Interviewer: The starting design is a 70-residue minibinder against a MarR family transcriptional regulator from Hyphomicrobium.

Target: MDGIDITTTQYTVLRAASQKDGLSQQDIINATGIDRSTVSQVVQLLTRKGLLKRKRTRHDARAYAISLTEAGRDVLKKSEPIMGRIEQELVAALPATRAKTFVSNLRAIVAAFEPVET

Starting binder: SRRAKAYAALDEAIDEVVEVAPGVDTAALKARLRARIRRRAARGLEGGRGAEEIYQIIVNTVAEVREENQ

Co-folded model of the target and the binder:
């Protein structure tokens, strides 16, 4: 990313980790859809860069909670406008009629995977 | 099945993204999107937030593949 020392994949993981303090690695996998080995590698890298930290929980000594550091929050804040411009470019490239179909297809995906009450 | 309908809608959404994202390897983008959305959906989607989450996966993945092709 322009002027920022992380890749788009690293940004995706970092943003997911910002959702709340004390996320598990599985929580990040669930939020991003990225495979377990990639998430593990990226979390390790971001920890080495000082953008994430891992902390043991009080109720389970074998569990780790993942949180942003102050540096991680700063990097995320700088990255969000750049990702917002990429999103705008994608949306602007869709004609109005295709934008309606695109949104309809997203809603169909969600509806098909929601629990159904009988 | 309900999953079959979801994958058809996903394929249409991916085709639209590929069409308007020049310079992107379509095969790589499609394969990556399909795997990530399937993985996210396997844990259940929340109604009002599910569409936003899938949208974010799409945007982030397009950006990622474009970055690799640069």
């Amino acid at each position: 990313m322009d002027g920022i020392d992380i890749t788009t994949t690293q940004y995706t993981v970092l943003r997911a980790a910002s959702q709340k303090d004390g996320l598990s690695q599985q929580d990040i996998i669930n939020a991003t859809g990225i495979d377990r080995s990639t998430v593990s590698q990226v979390v390790q890298l971001l920890t080495r860069k000082g953008l994430l930290k891992r902390k043991r929980t009080r109720h389970d000594a074998r569990a780790y909670a993942i949180s942003l550091t102050e540096a991680g929050r700063d990097v995320l804040k700088k990255s969000e406008p750049i990702m917002g411009r990429i999103e705008q470019e994608l949306v602007a490239a869709l004609p109005a009629t295709r934008a309606k179909t695109f949104v309809s297809n997203l809603r169909a995906i969600v509806a098909a995977f929601e629990p159904v009450e009988t | 099945s309900r999953r079959a309908k979801a994958y058809a809608a996903l394929d249409e959404a991916i085709d639209e993204v590929v069409e308007v994202a020049p310079g992107v390897d379509t095969a790589a983008l499609k394969a990556r999107l399909r795997a990530r959305i399937r993985r996210r959906a396997a844990r259940g989607l929340e109604g009002g937030r599910g569409a936003e989450e899938i949208y974010q996966i799409i945007v982030n993945t397009v950006a990622e593949v474009r970055e690799e092709n640069q």

How does it sit?

Designer: Every structure and binding effect here is computed, not measured. The binder has three helices. Helix 1 lies along a largely hydrophobic stretch of the target that includes L94, F102, I109 and F113. Helix 2 meets target residues N30 to D35, and helix 3 reaches the target's E87, E89 and N-terminus.

Interviewer: The first variant is E16L+Y55K. E16 in helix 1 rests against target F102, while Y55 in helix 3 hydrogen-bonds to target E87 and touches F102 and L106. Does the pair hurt binding?

Designer: No, it is predicted to help greatly, and it becomes the baseline. L16 nestles against target L94, P95 and R98, and K55 forms a salt bridge with target E87 while still touching L106. Leucine plausibly suits that nonpolar patch, and lysine complements the acid, but neither substitution can be credited alone.

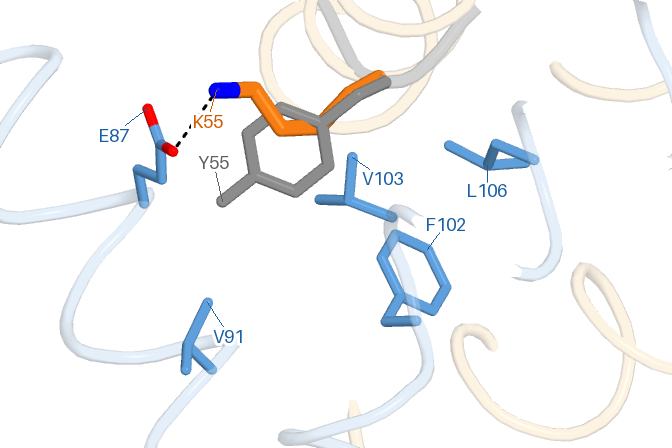
Y55K with target E87, V91, F102, V103 and L106; the old side chain is gray, the new one orange and target residues blue. The close-ups each come from a single predicted structure, whose polar contacts are dashed; the text goes by what most predictions agree on, which may be fewer bonds.

Interviewer: R66 in helix 3 forms a salt bridge with target E89. How does R66K look for binding?

Designer: Poor; predicted binding deteriorates sharply. K66 keeps the charge but finds no lasting partner. Arginine's longer reach and broad guanidinium group are probably what allow the bridge.

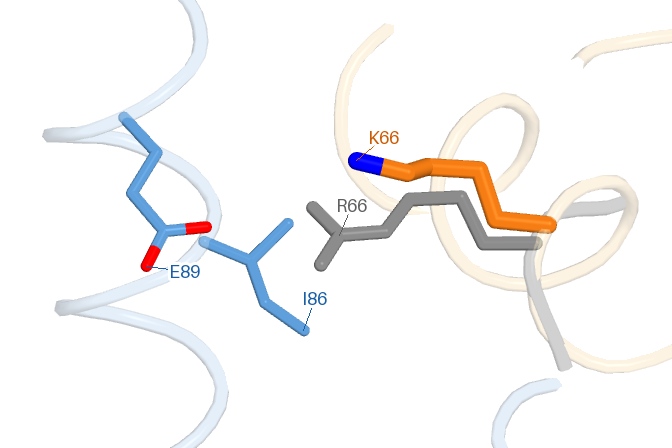
R66K with target I86 and E89.

Interviewer: G44 in helix 2 only grazes target N30. Does the G44M variant hold onto the target as well as before?

Designer: Yes, and even better in the prediction, so G44M joins the baseline. M44 lies against target T32, and binder K55 and I58 gain contact with target F102. The flexible, nonpolar side chain likely fills space that glycine leaves empty, and it may also steady the helix.

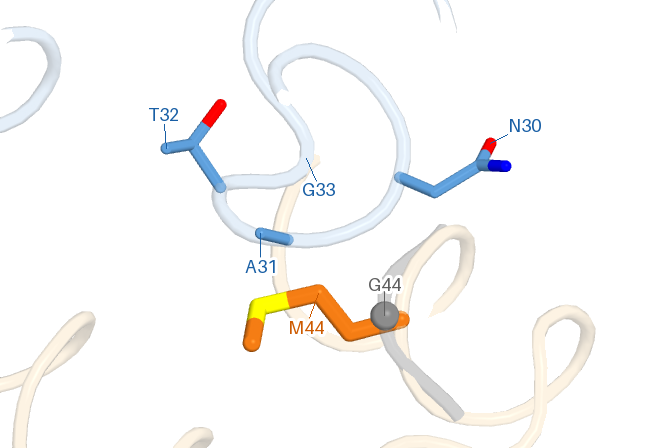
G44M with target N30, A31, T32 and G33.

Interviewer: In helix 3, I57 touches target T32. E67 rests on target T7 and hydrogen-bonds to the backbone of M1 and T8 and to the T8 side chain. Would I57M+E67L help or hurt the interaction?

Designer: Hurt, and badly, by the prediction. M57 only brushes target T32, and L67 scarcely reaches M1 and T8. Leucine's side chain cannot make glutamate's hydrogen bonds, a likely cost, though the poorer packing at binder position 57 may contribute.

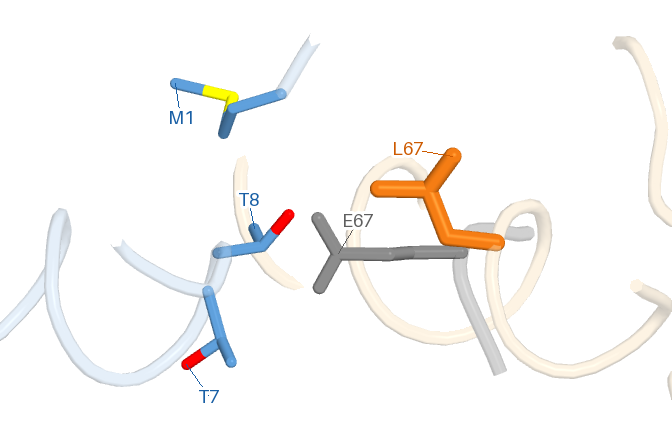
E67L with target M1, T7 and T8.

Interviewer: R49, in the loop before helix 3, leans on target N30 and A31. Tighter or looser binding after R49H?

Designer: Looser, as modelled. H49 keeps both contacts and even adds a hydrogen bond to the backbone of target N30, so the contacts don't explain the decline.

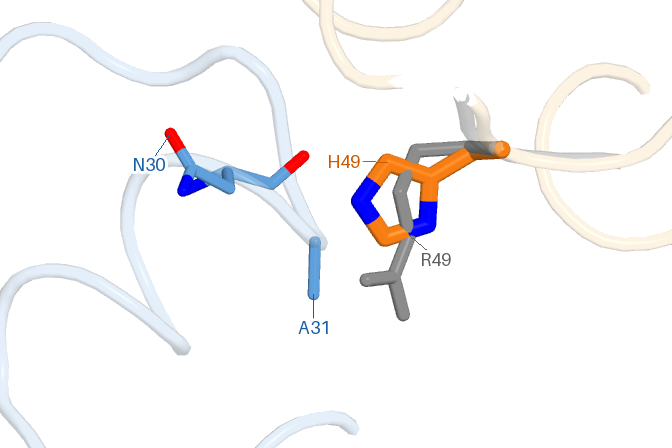
R49H with target N30 and A31.

Interviewer: Binder E67 has those hydrogen bonds to target M1 and T8. Does E67S hurt binding?

Designer: Yes, it hurts predicted binding. S67 makes no stable contact with the target. Serine can hydrogen-bond, but it is probably too short to span this gap.

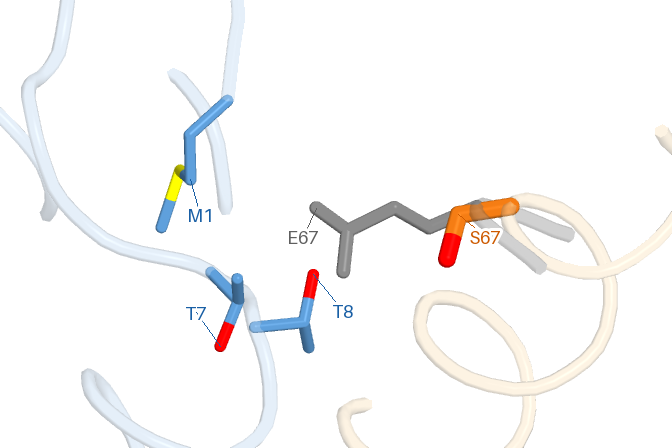
E67S with target M1, T7 and T8.

Interviewer: How does E67M look, with a longer side chain replacing that same link to the target's N-terminus?

Designer: Poor; computed binding deteriorates. M67 also fails to settle against the target. Length alone seems insufficient without a carboxylate to accept hydrogen bonds.

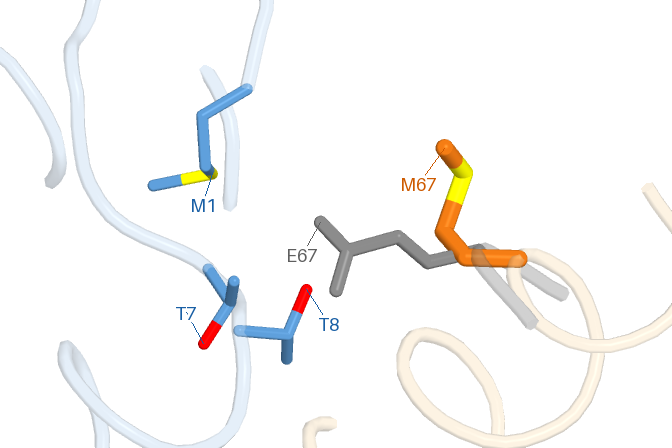
E67M with target M1, T7 and T8.

Interviewer: L10 in helix 1 touches target I109, and E46 in helix 2 touches target F113. Does L10V+E46D hold on as well as the baseline?

Designer: No, it is predicted to hold on far less well. V10 hardly reaches I109, D46 loses its contact, and binder R2, R3 and A6 lose packing against target A112, F113 and I109, respectively. Both substitutions preserve chemical character but shorten the side chain, which suggests that reach matters at one or both positions.

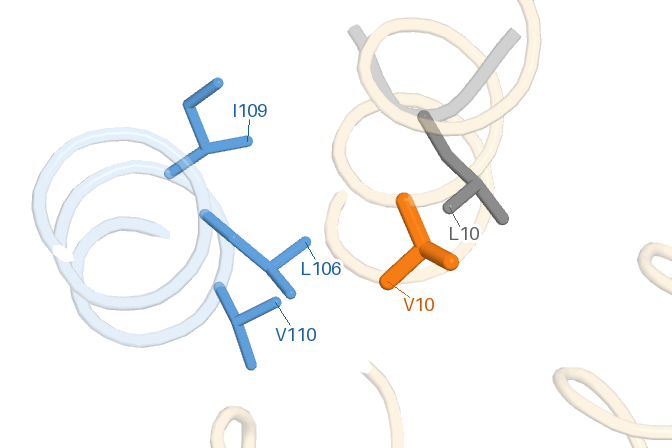
L10V with target L106, I109 and V110.

Interviewer: E52 in helix 3 makes a salt bridge with target R107. Would E52Y help or hurt?

Designer: Neither, really: predicted binding is about the same, and the baseline keeps E52. Y52 has no persistent target contact, so that bridge appears dispensable. Salt bridges can contribute little when water competes for the charges.

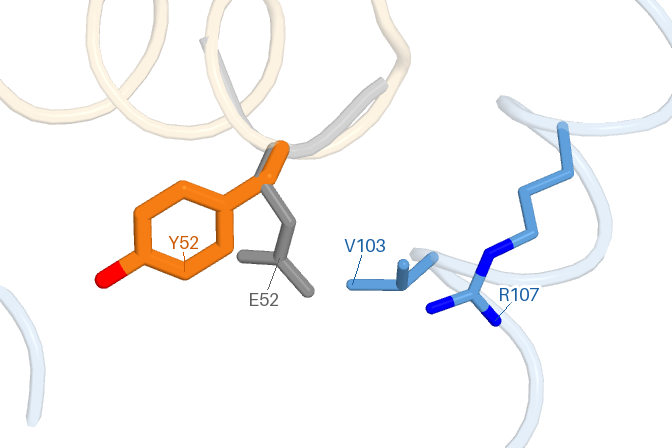
E52Y with target V103 and R107.

Interviewer: A51, at the start of helix 3, sits against target L106 and R107. Tighter or looser after A51Q?

Designer: Much looser, by the prediction. Q51 touches the same residues, but helix 1 contacts rearrange: binder R2 loses its hydrogen bonds to the backbone of target A112 and E114, and binder A6 trades target I109 for F113. The extra bulk may nudge the binder out of its seat.

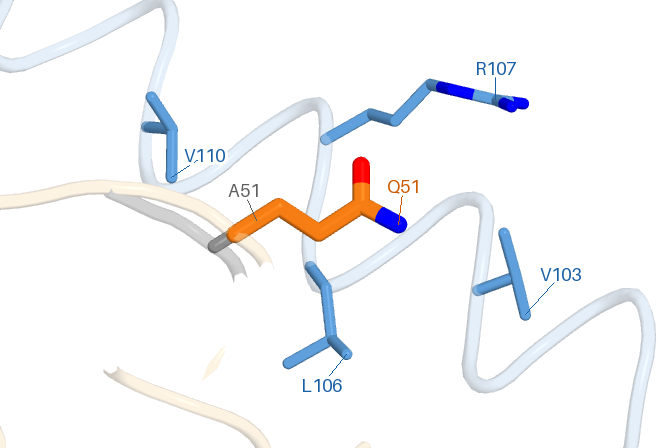
A51Q with target V103, L106, R107 and V110.

Interviewer: Binder L16 touches target L94 and R98, and L45 in helix 2 touches target I109, V110 and F113. Does L16Y+L45F hurt binding?

Designer: Yes, it is expected to hurt. Y16 keeps target R98 but exchanges L94 for T101 and F102, while F45 loses target V110. Binder R2 also loses its hydrogen bond to target E114. Despite some new contacts, the rings may fit less well than leucines, though either substitution could be responsible.

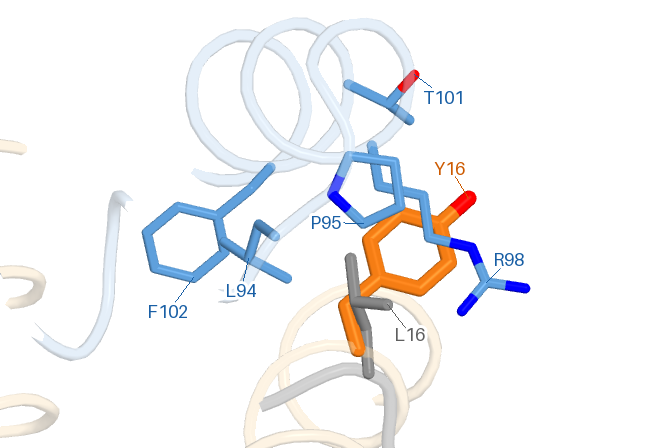
L16Y with target L94, P95, R98, T101 and F102.

Interviewer: Back to binder L10, against target I109. How does L10R look for binding?

Designer: Poor; modelled binding falls steeply. R10 still touches I109, but binder R2 loses its hold on target A112 and E114. A long, charged side chain probably sits badly on this hydrophobic surface and disturbs the start of helix 1.

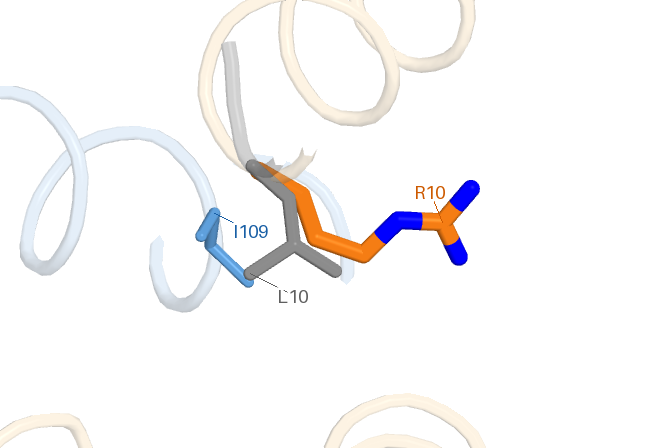
L10R with target I109.

Interviewer: E67A replaces the glutamate that bonds to target M1 and T8. Does this variant hold on as well as before?

Designer: No, it holds on less well in the prediction. A67 makes no lasting target contact. As with serine and methionine, the missing hydrogen bonds are the likely cause.

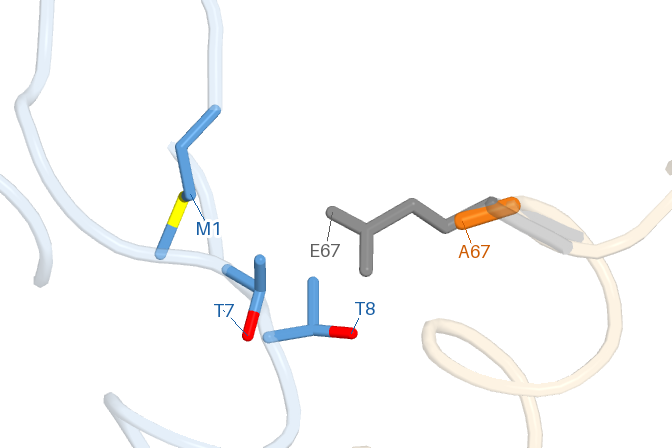
E67A with target M1, T7 and T8.

Interviewer: Binder R49 rests on target N30 and A31, and V59 in helix 3 on target E87. Would R49G+V59A help or hurt?

Designer: Hurt, with a large predicted loss. G49 merely skims target V110. A59 still touches target E87, but binder K55 loses its salt bridge there, and binder M44 leaves target T32. A floppier loop, reduced bulk beside the bridge, or both could be the cause.

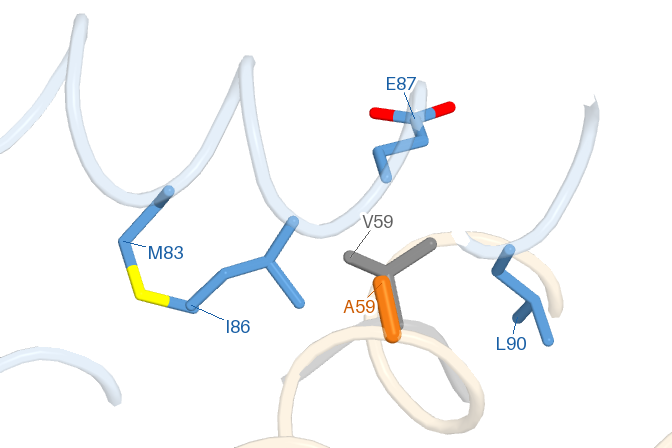
V59A with target M83, I86, E87 and L90.

Interviewer: G50 in the binder's loop just grazes target V110, and A51 meets target L106 and R107. Tighter or looser after G50I+A51Q?

Designer: Far looser, as computed. The binder cannot be placed reliably, so there are no new contacts to interpret. A51Q already does badly alone, leaving the share of G50I unknown.

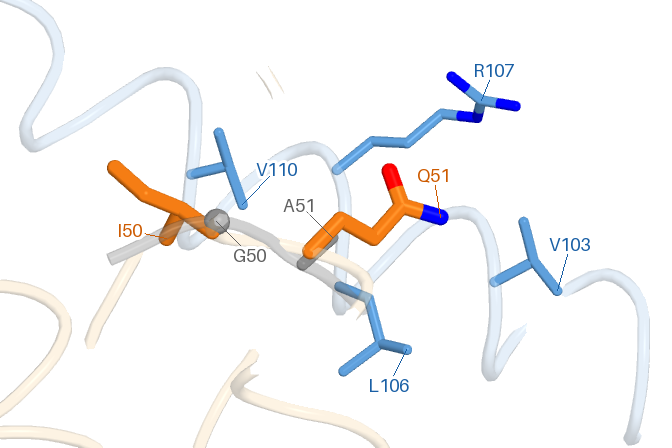
G50I+A51Q with target V103, L106, R107 and V110.

Interviewer: G50L+I54M changes that glycine near target V110 along with I54 in helix 3, which touches target L106. Does it hurt binding?

Designer: Yes, predicted binding suffers greatly, and again the binder's placement is uncertain. Both variants replacing G50 behave this way, so the loop may need glycine's small size or backbone freedom, but neither isolates that substitution.

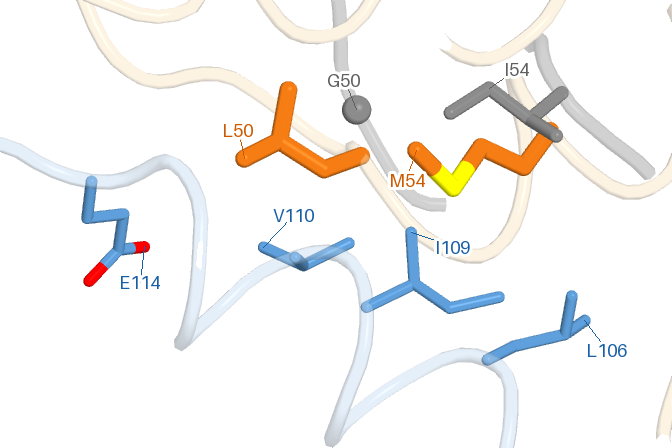
G50L+I54M with target L106, I109, V110 and E114.

Interviewer: R3 in helix 1 lies against target F113, and binder E67 bonds to target M1 and T8. How does R3I+E67S look?

Designer: Poor; predicted binding deteriorates. I3 keeps the contact with target F113, though binder E46 loses it, and S67 again has no stable partner. E67S alone is unfavorable and could account for the result, so the effect of R3I is unclear.

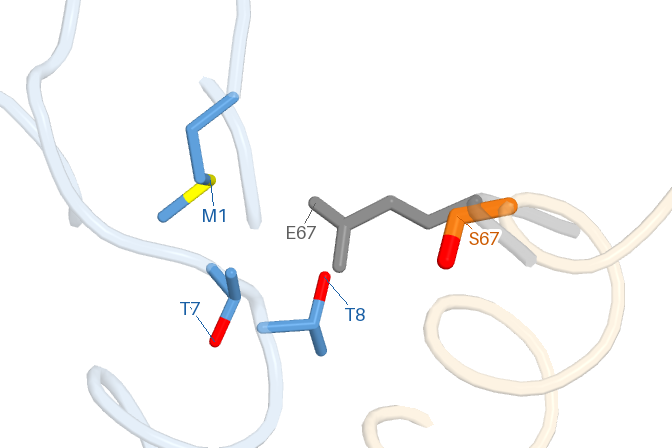
E67S, from R3I+E67S, with target M1, T7 and T8.

Interviewer: Which design comes out best overall?

Designer: E16L+G44M+Y55K, which is predicted to bind far better than the start and has a confidently modelled interface.

Its sequence: SRRAKAYAALDEAIDLVVEVAPGVDTAALKARLRARIRRRAARMLEGGRGAEEIKQIIVNTVAEVREENQ

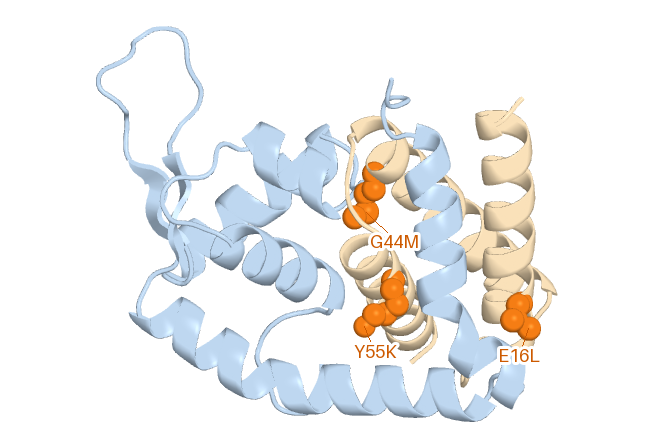
The whole final complex, with the target pale blue, the binder pale orange and the side chains of E16L, G44M and Y55K as orange spheres.

Interviewer: What does this target want from a binder?

Designer: The predictions favor nonpolar packing along the target's stretch from L94 to F113, with leucines at binder positions 10, 16 and 45, plus methionine at 44 against target T32. On helix 3 they favor long, charged side chains: K55 facing target E87, R66 facing target E89, and E67 bonding to the target's N-terminus. The support for L16, L45 and K55 comes only from paired substitutions, and binder position 52 tolerates losing its salt bridge.

They also favor keeping the binder's turn as R49, G50 and A51, with the glycine less firmly established. They argue against added bulk at 51, arginine at 10, and side chains at 67 that cannot reach or accept the hydrogen bonds. Even conservative substitutions deserve caution, since lysine at 66 preserves the charge yet loses the salt bridge.